The target was a bacterial thiol peroxidase.

Target sequence: MPMNITSHGEKIATLNPPISGDAPDFELTDLKGNKIKLSKLEKPVLISVFPDINTRVCSLQTKHFNLEAAKHSEIDFLSISNNTADEQKNWCATEGVDMTILADDGTFGKAYGLILNGGPLEGRLARSVFVVKNGQIVYSEVLSELSDEPNYEKALAATK

Starting minibinder sequence: SSEEEREFERKFEEEFKPYQERERERRRELGLPPKTPEEEREDYRLMKPILRKEFDGDLEEAIEWLRRQAQ

In silico complex, binder last:
Amino acid sequence: MPMNITSHGEKIATLNPPISGDAPDFELTDLKGNKIKLSKLEKPVLISVFPDINTRVCSLQTKHFNLEAAKHSEIDFLSISNNTADEQKNWCATEGVDMTILADDGTFGKAYGLILNGGPLEGRLARSVFVVKNGQIVYSEVLSELSDEPNYEKALAATK
Amino acid sequence: SSEEEREFERKFEEEFKPYQERERERRRELGLPPKTPEEEREDYRLMKPILRKEFDGDLEEAIEWLRRQAQ
Repeated sequence: MPMNITSHGEKIATLNPPISGDAPDFELTDLKGNKIKLSKLEKPVLISVFPDINTRVCSLQTKHFNLEAAKHSEIDFLSISNNTADEQKNWCATEGVDMTILADDGTFGKAYGLILNGGPLEGRLARSVFVVKNGQIVYSEVLSELSDEPNYEKALAATK
Repeated sequence: SSEEEREFERKFEEEFKPYQERERERRRELGLPPKTPEEEREDYRLMKPILRKEFDGDLEEAIEWLRRQAQ
């Protein structure tokens, strides 16, 4: 059954049920032009997903995991939204970034079932966090309320 | 204050128009069908209180967000 997505308590979209099990592969280009393919990453991978990098909660989510990325070279931290690369570069210029920043071309959001259906944010990606180890999703959090922050502690614990 | 709220209403009306034009472009880029005028009016009605809450009542930040999205 589709889940209802709210922003500050207002229903604004629906989303297909979250995925589990095998982590769908993807290949996206980072802001430096490097191709990042999930199946080629050997460390545990934390994937931070949000609808728009320029909102307060997306910025807090990205800043939080960015600080953790600086401390944990044994984990690959990825930040994914379908903001354009230029929008992401503009954000990075003002905020400083140690994470890998990826712009979804549609393939990630579709494979992970994260594309918001309906409403003013239709087409953007639902706020979520995934941890992938050995090709398997070992942590999955998809926020039904977009103004809520993810559970950072649980997500990081899942990378162990 | 009520003066801050009237100024917000005025600025929101001004800035939401270019935001929606950019959103129409974004929808075309994503391959989504164009919204009807009624759907766009509903987006206006939903987004105003949502943005007000997103920035904890900092109305200038909410307006600046709209300007940034329209770029």

All structures and binding outcomes described here were computed, and none rests on an affinity measurement.

The first variant, R27L+L32Y, left predicted binding essentially unchanged. Binder Arg27 had formed a salt bridge with target Glu122, whereas Leu27 only rested against it, and Tyr32 touched the same glutamate as Leu32 had. The salt bridge appeared dispensable in this setting, and the starting design remained the running best.

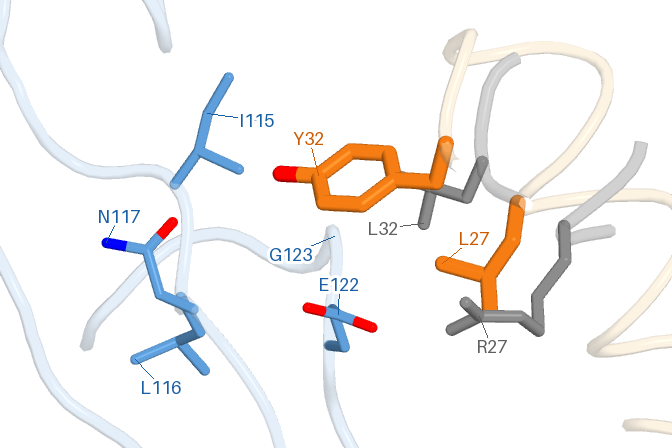
R27L+L32Y is shown near target Glu122 and Gly123, with old side chains in gray, new ones in orange and target residues in blue. Each close-up shows one of several predicted models, with close polar atoms joined by dashes; the description keeps to bonds found in a majority of the models.

With K35M+W65H, predicted binding was far weaker. Lys35 in the binder's loop and Trp65 in its third helix had hydrogen-bonded to the backbone of target Gly119 and Asn54, respectively. The variant could not be placed reliably on the target, and the effects of the two replacements could not be separated.

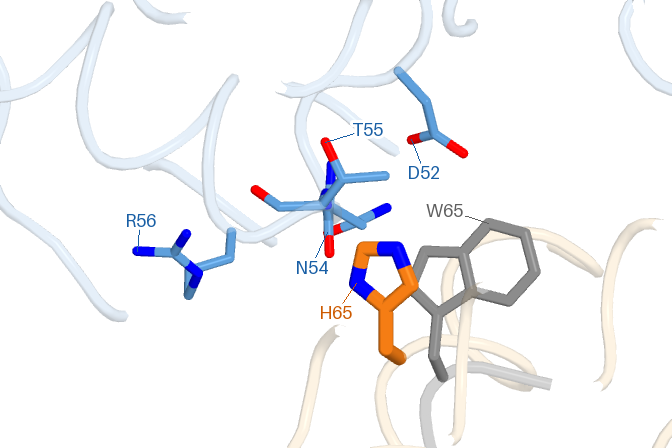
W65H is overlaid on the earlier pose beside target Asn54 and Thr55.

E54I made no appreciable difference to predicted binding. In the binder's second helix, Ile54 gave up a hydrogen bond to target His8, kept a backbone bond with Arg56 and lay against Thr55 and Leu146. The binder shifted, and nonpolar contact may have offset the polar losses.

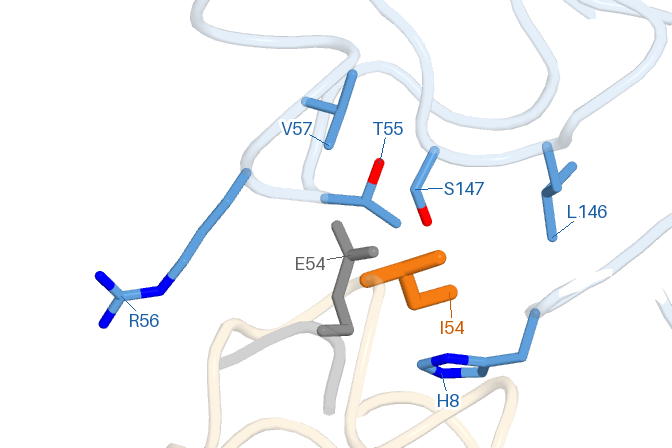
E54I is shown with target His8, Thr55, Arg56 and Leu146.

Predicted binding was also about the same for L32N+I50Y. Binder Asn32 lost touch with target Glu122, while Tyr50 reached target Ile12 and Leu121 in place of Glu10. In the shifted pose, binder Lys35 gained a salt bridge while Glu23 and Arg26 lost theirs, suggesting an even trade.

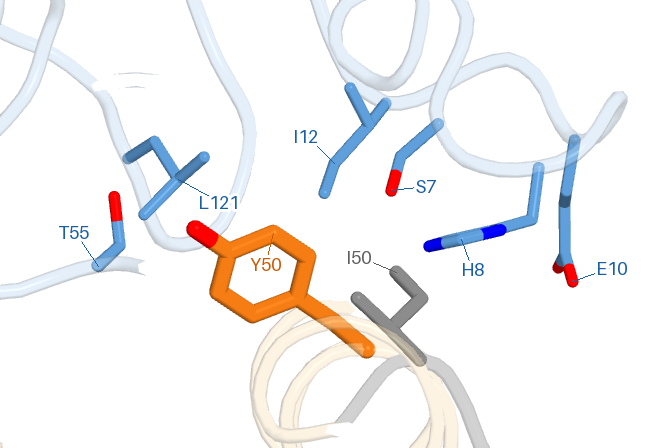
I50Y is shown among target Ser7, Ile12 and Leu121.

K35L+R68A sharply reduced predicted binding and gave no reliable pose. Binder Arg68 had made no lasting target contact, so the likelier cause was Leu35, whose side chain cannot donate a hydrogen bond to target Gly119. The pairing left this unproven.

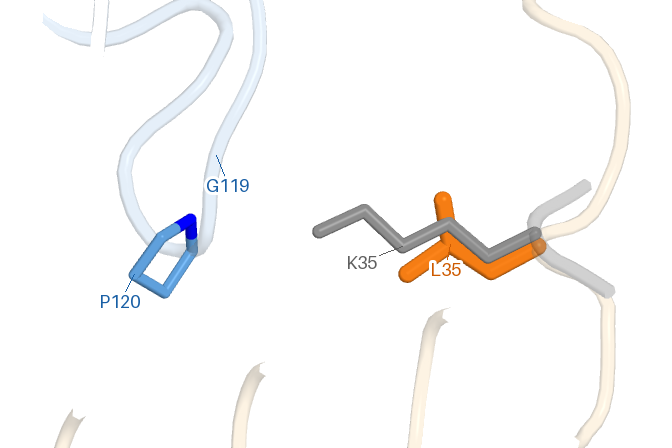
K35L is overlaid on the earlier pose near target Gly119 and Pro120.

For R26N+R68H, predicted binding was weaker. Arg26, in the binder's first helix, had hydrogen-bonded to target Asn82 and formed a salt bridge with Glu87; the shorter Asn26 reached neither. Binder His68 gained a hydrogen bond to Glu87, which apparently did not compensate.

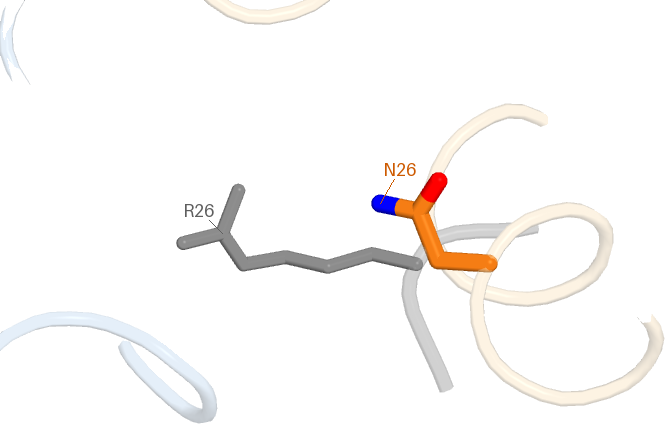
R26N is shown with the old binder overlaid on the new pose and no target residue close enough to draw.

R27N improved predicted binding and became the running best. Binder Asn27 merely grazed target Glu122 and Gly123, without the former salt bridge. Elsewhere, binder Tyr19 gained a hydrogen bond to the backbone of target Pro120, and the backbone of binder Leu30 bonded to target Lys110. The benefit may have been indirect, although the Tyr19 bond had also appeared in neutral variants.

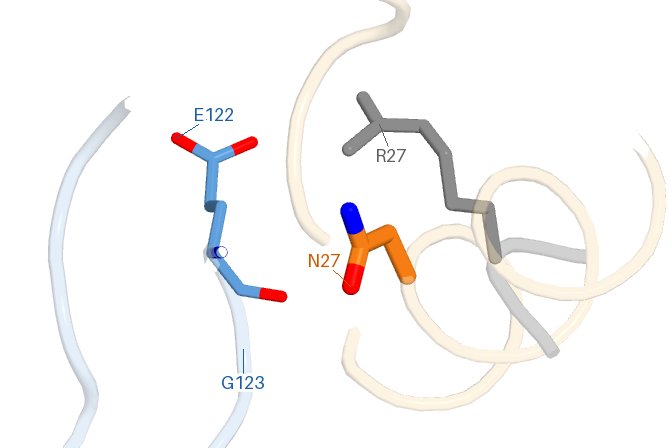
R27N is shown beside target Glu122 and Gly123.

On this background, L30R left predicted binding unchanged and was not kept. Like Leu30, binder Arg30 lay against target Gly123. It exchanged the bond with target Lys110 for one with Asn82, but its positive charge near target Arg124 may have cancelled any gain.

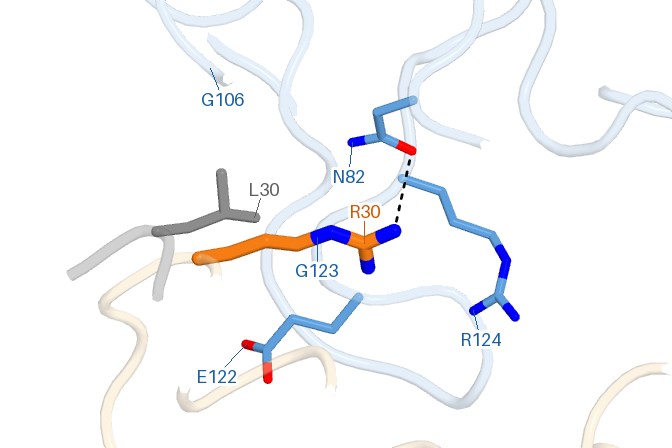
L30R is shown with target Asn82, Gly123 and Arg124.

P49L+K53N gave stronger predicted binding and was carried forward. Binder Leu49 met target Glu10, where Pro49 had made no stable contact. Binder Lys53 had simply leaned on target His8, whereas Asn53 hydrogen-bonded to both Ser7 and His8, consistent with a short amide suiting this polar edge. The pose shifted, pairing binder Arg45 with target Glu10 and breaking the salt bridge from binder Glu23 to target Arg124. Neither replacement could be credited alone.

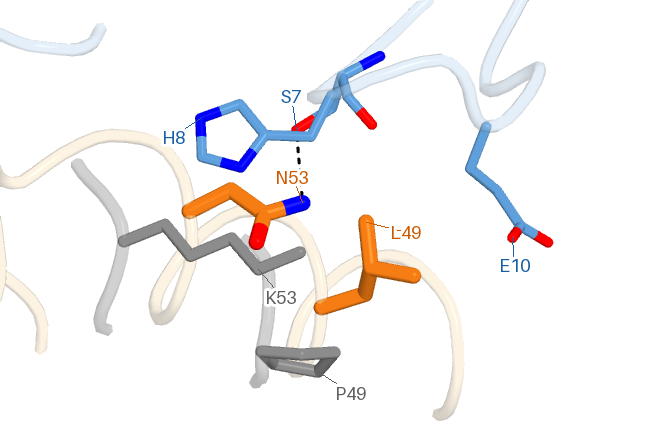
P49L+K53N is shown against target Ser7, His8 and Glu10.

Predicted binding fell steeply with D43E+L46I. Binder Asp43 had fitted against target Gly119 and Pro120, but the longer Glu43 only brushed Pro120; Ile46 retained the contacts of Leu46 with target Ile12 and Pro120. Binder Lys35 also lost its bond to Gly119. The fit at this loop may be sensitive even to chemically conservative replacements.

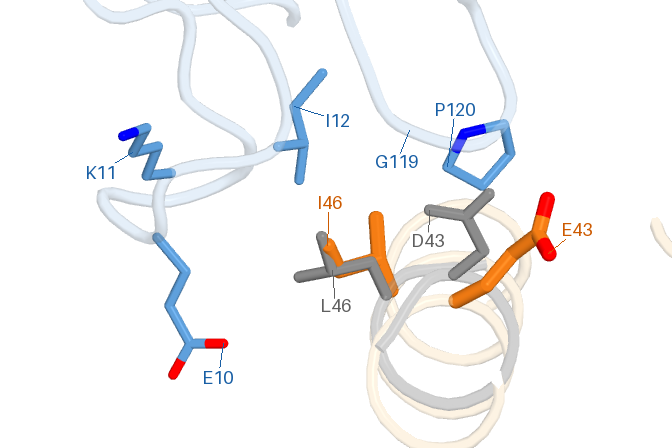
D43E+L46I is shown near target Ile12, Gly119 and Pro120.

E23N+N27R strengthened predicted binding and became the running best. Both binder positions had made only marginal contact with target Glu122. Asn23 now hydrogen-bonded to it, while the restored Arg27 and binder Lys35 formed salt bridges with it. Removing the nearby negative charge of Glu23 may have made arginine more useful than in the starting design, although no variant isolated that effect.

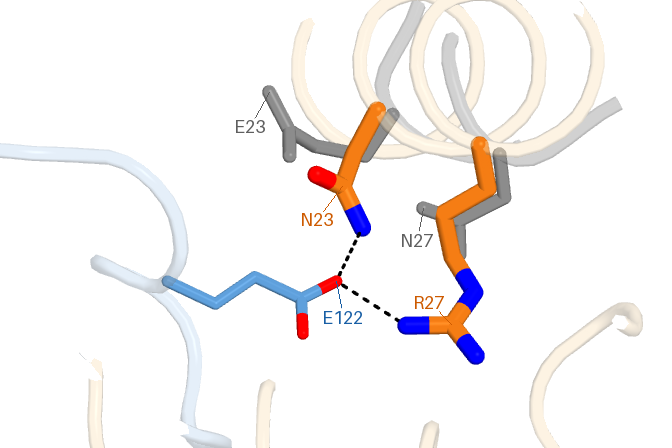
E23N+N27R is shown around target Glu122.

With M47R, predicted binding was much weaker. Binder Arg47 still lay against target Pro120, but hydrogen bonds from binder Asn23 to target Glu122 and from binder Glu54 to target Ser7 disappeared. A charged group probably suited the nonpolar surface around Pro120 less well than methionine did.

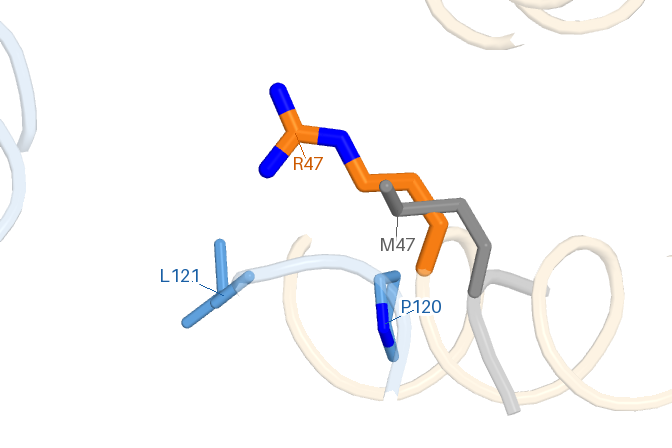
M47R is shown beside target Pro120 and Leu121.

E54N+W65Q reduced predicted binding. Binder Glu54 had hydrogen-bonded to target Ser7 and Asn54 and touched Leu146, whereas its replacement scarcely reached target Arg56. Binder Gln65 bonded to target Asp52 but lacked the tryptophan's contacts with target Ile53 and Arg124. Either loss could have contributed.

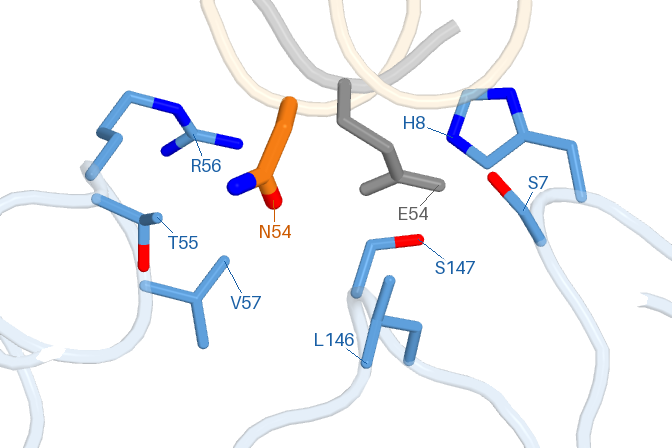
E54N is shown with target Ser7, Arg56 and Leu146.

K35E alone also weakened predicted binding. Binder Lys35 had engaged both the backbone of target Gly119 and the carboxylate of Glu122, while Glu35 held no persistent contact. An acidic side chain can replace neither interaction and would be expected to repel Glu122. This agreed with both earlier variants that lacked the lysine.

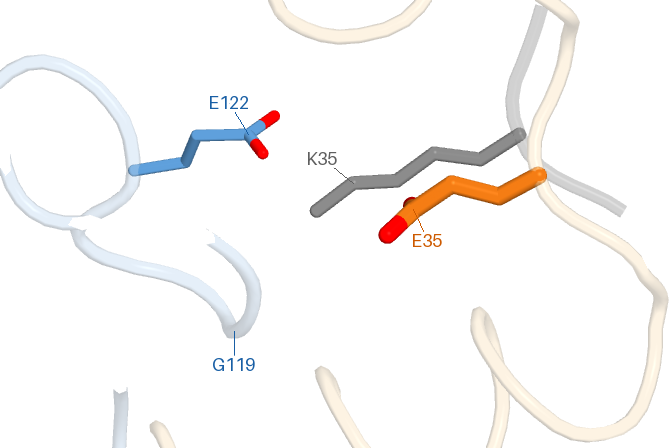
K35E is shown near target Gly119 and Glu122.

For N23R+E54Y, predicted binding was reduced. Binder Arg23 lost the hydrogen bond to target Glu122. Tyr54 found new ones to target Thr55 and Arg127, but neighbouring binder Asn53 lost bonds to target Ser7 and His8. The new contacts apparently did not make up for those given up.

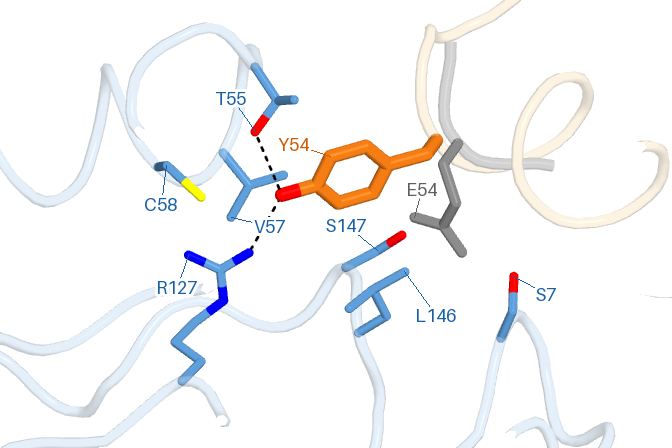
E54Y is shown among target Thr55, Val57, Arg127 and Leu146.

R26N+D43Y made predicted binding far weaker. Binder Arg26 by then only skimmed the target, and Asn26 had no stable contact. Tyr43 stayed against target Gly119 and Pro120, but binder Lys35 lost its hydrogen bond and salt bridge. The bulky ring may have disturbed the lysine, although R26N had also featured in an earlier predicted loss.

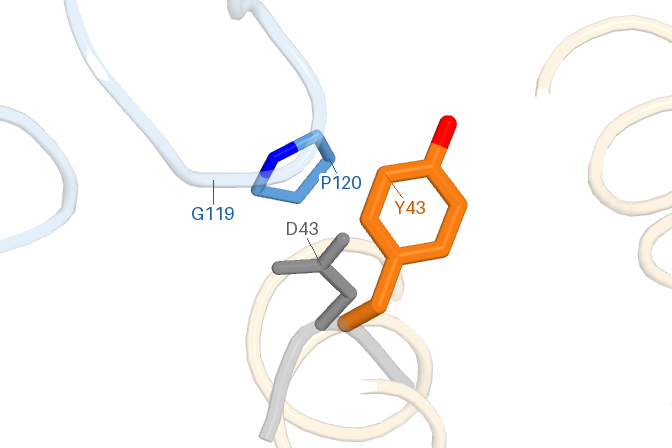
D43Y is shown against target Gly119 and Pro120.

N53Y lowered predicted binding. Binder Tyr53 still touched target His8 but lacked the asparagine's hydrogen bonds to Ser7 and His8. Adjacent binder Glu54 also lost its bonds to target Ser7 and Asn54, suggesting that the small amide supported a wider polar network.

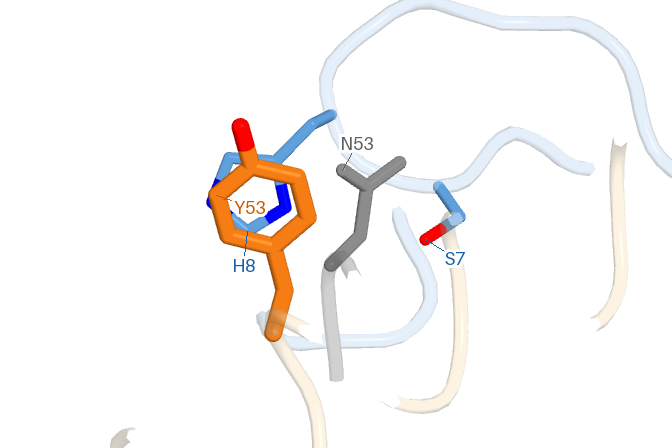
N53Y is shown beside target Ser7 and His8.

The best design overall carried E23N+P49L+K53N, with position 27 returned to arginine. Its predicted binding was far stronger than that of the starting design, and its interface was modelled with confidence.

Final sequence: SSEEEREFERKFEEEFKPYQERNRERRRELGLPPKTPEEEREDYRLMKLILRNEFDGDLEEAIEWLRRQAQ

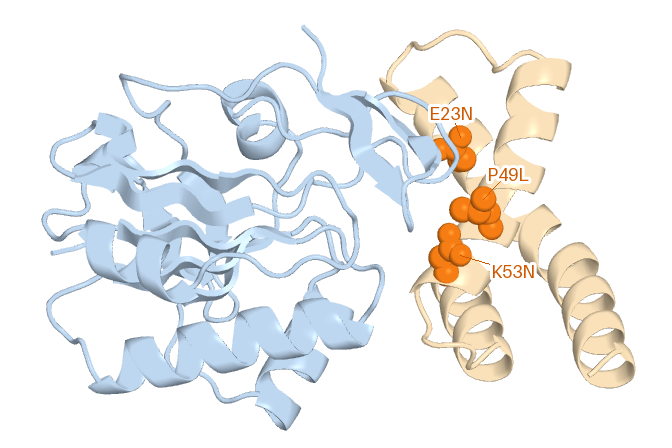
The final complex is shown with the target in pale blue, the binder in pale orange and side chains that differ from the start as orange spheres.

Taken together, the predictions favored a binder that met the target's Gly119 to Glu122 loop with hydrogen-bond donors and positive charge. Binder Lys35 had the clearest support, accompanied by Tyr19, Asn23 and, depending on context, Arg27. Around target Pro120, they favored the compact binder Asp43 and the nonpolar Leu46 and Met47. At target Ser7, His8 and Glu10, the preferred binder combination was a small amide at position 53 with leucine at 49, alongside the salt bridge from Arg45. Binder Ile50, Phe55 and Trp65 supplied hydrophobic cover for target Ile53, and binder Glu54 added hydrogen bonds, although isoleucine had been tolerated there in the starting design.

The predictions disfavored losing the binder's lysine at 35, or placing arginine at 47 or tyrosine at 53. Larger side chains at 43, smaller polar ones at 65 and asparagine at 26 also accompanied weaker predicted binding, but were tested only in pairs.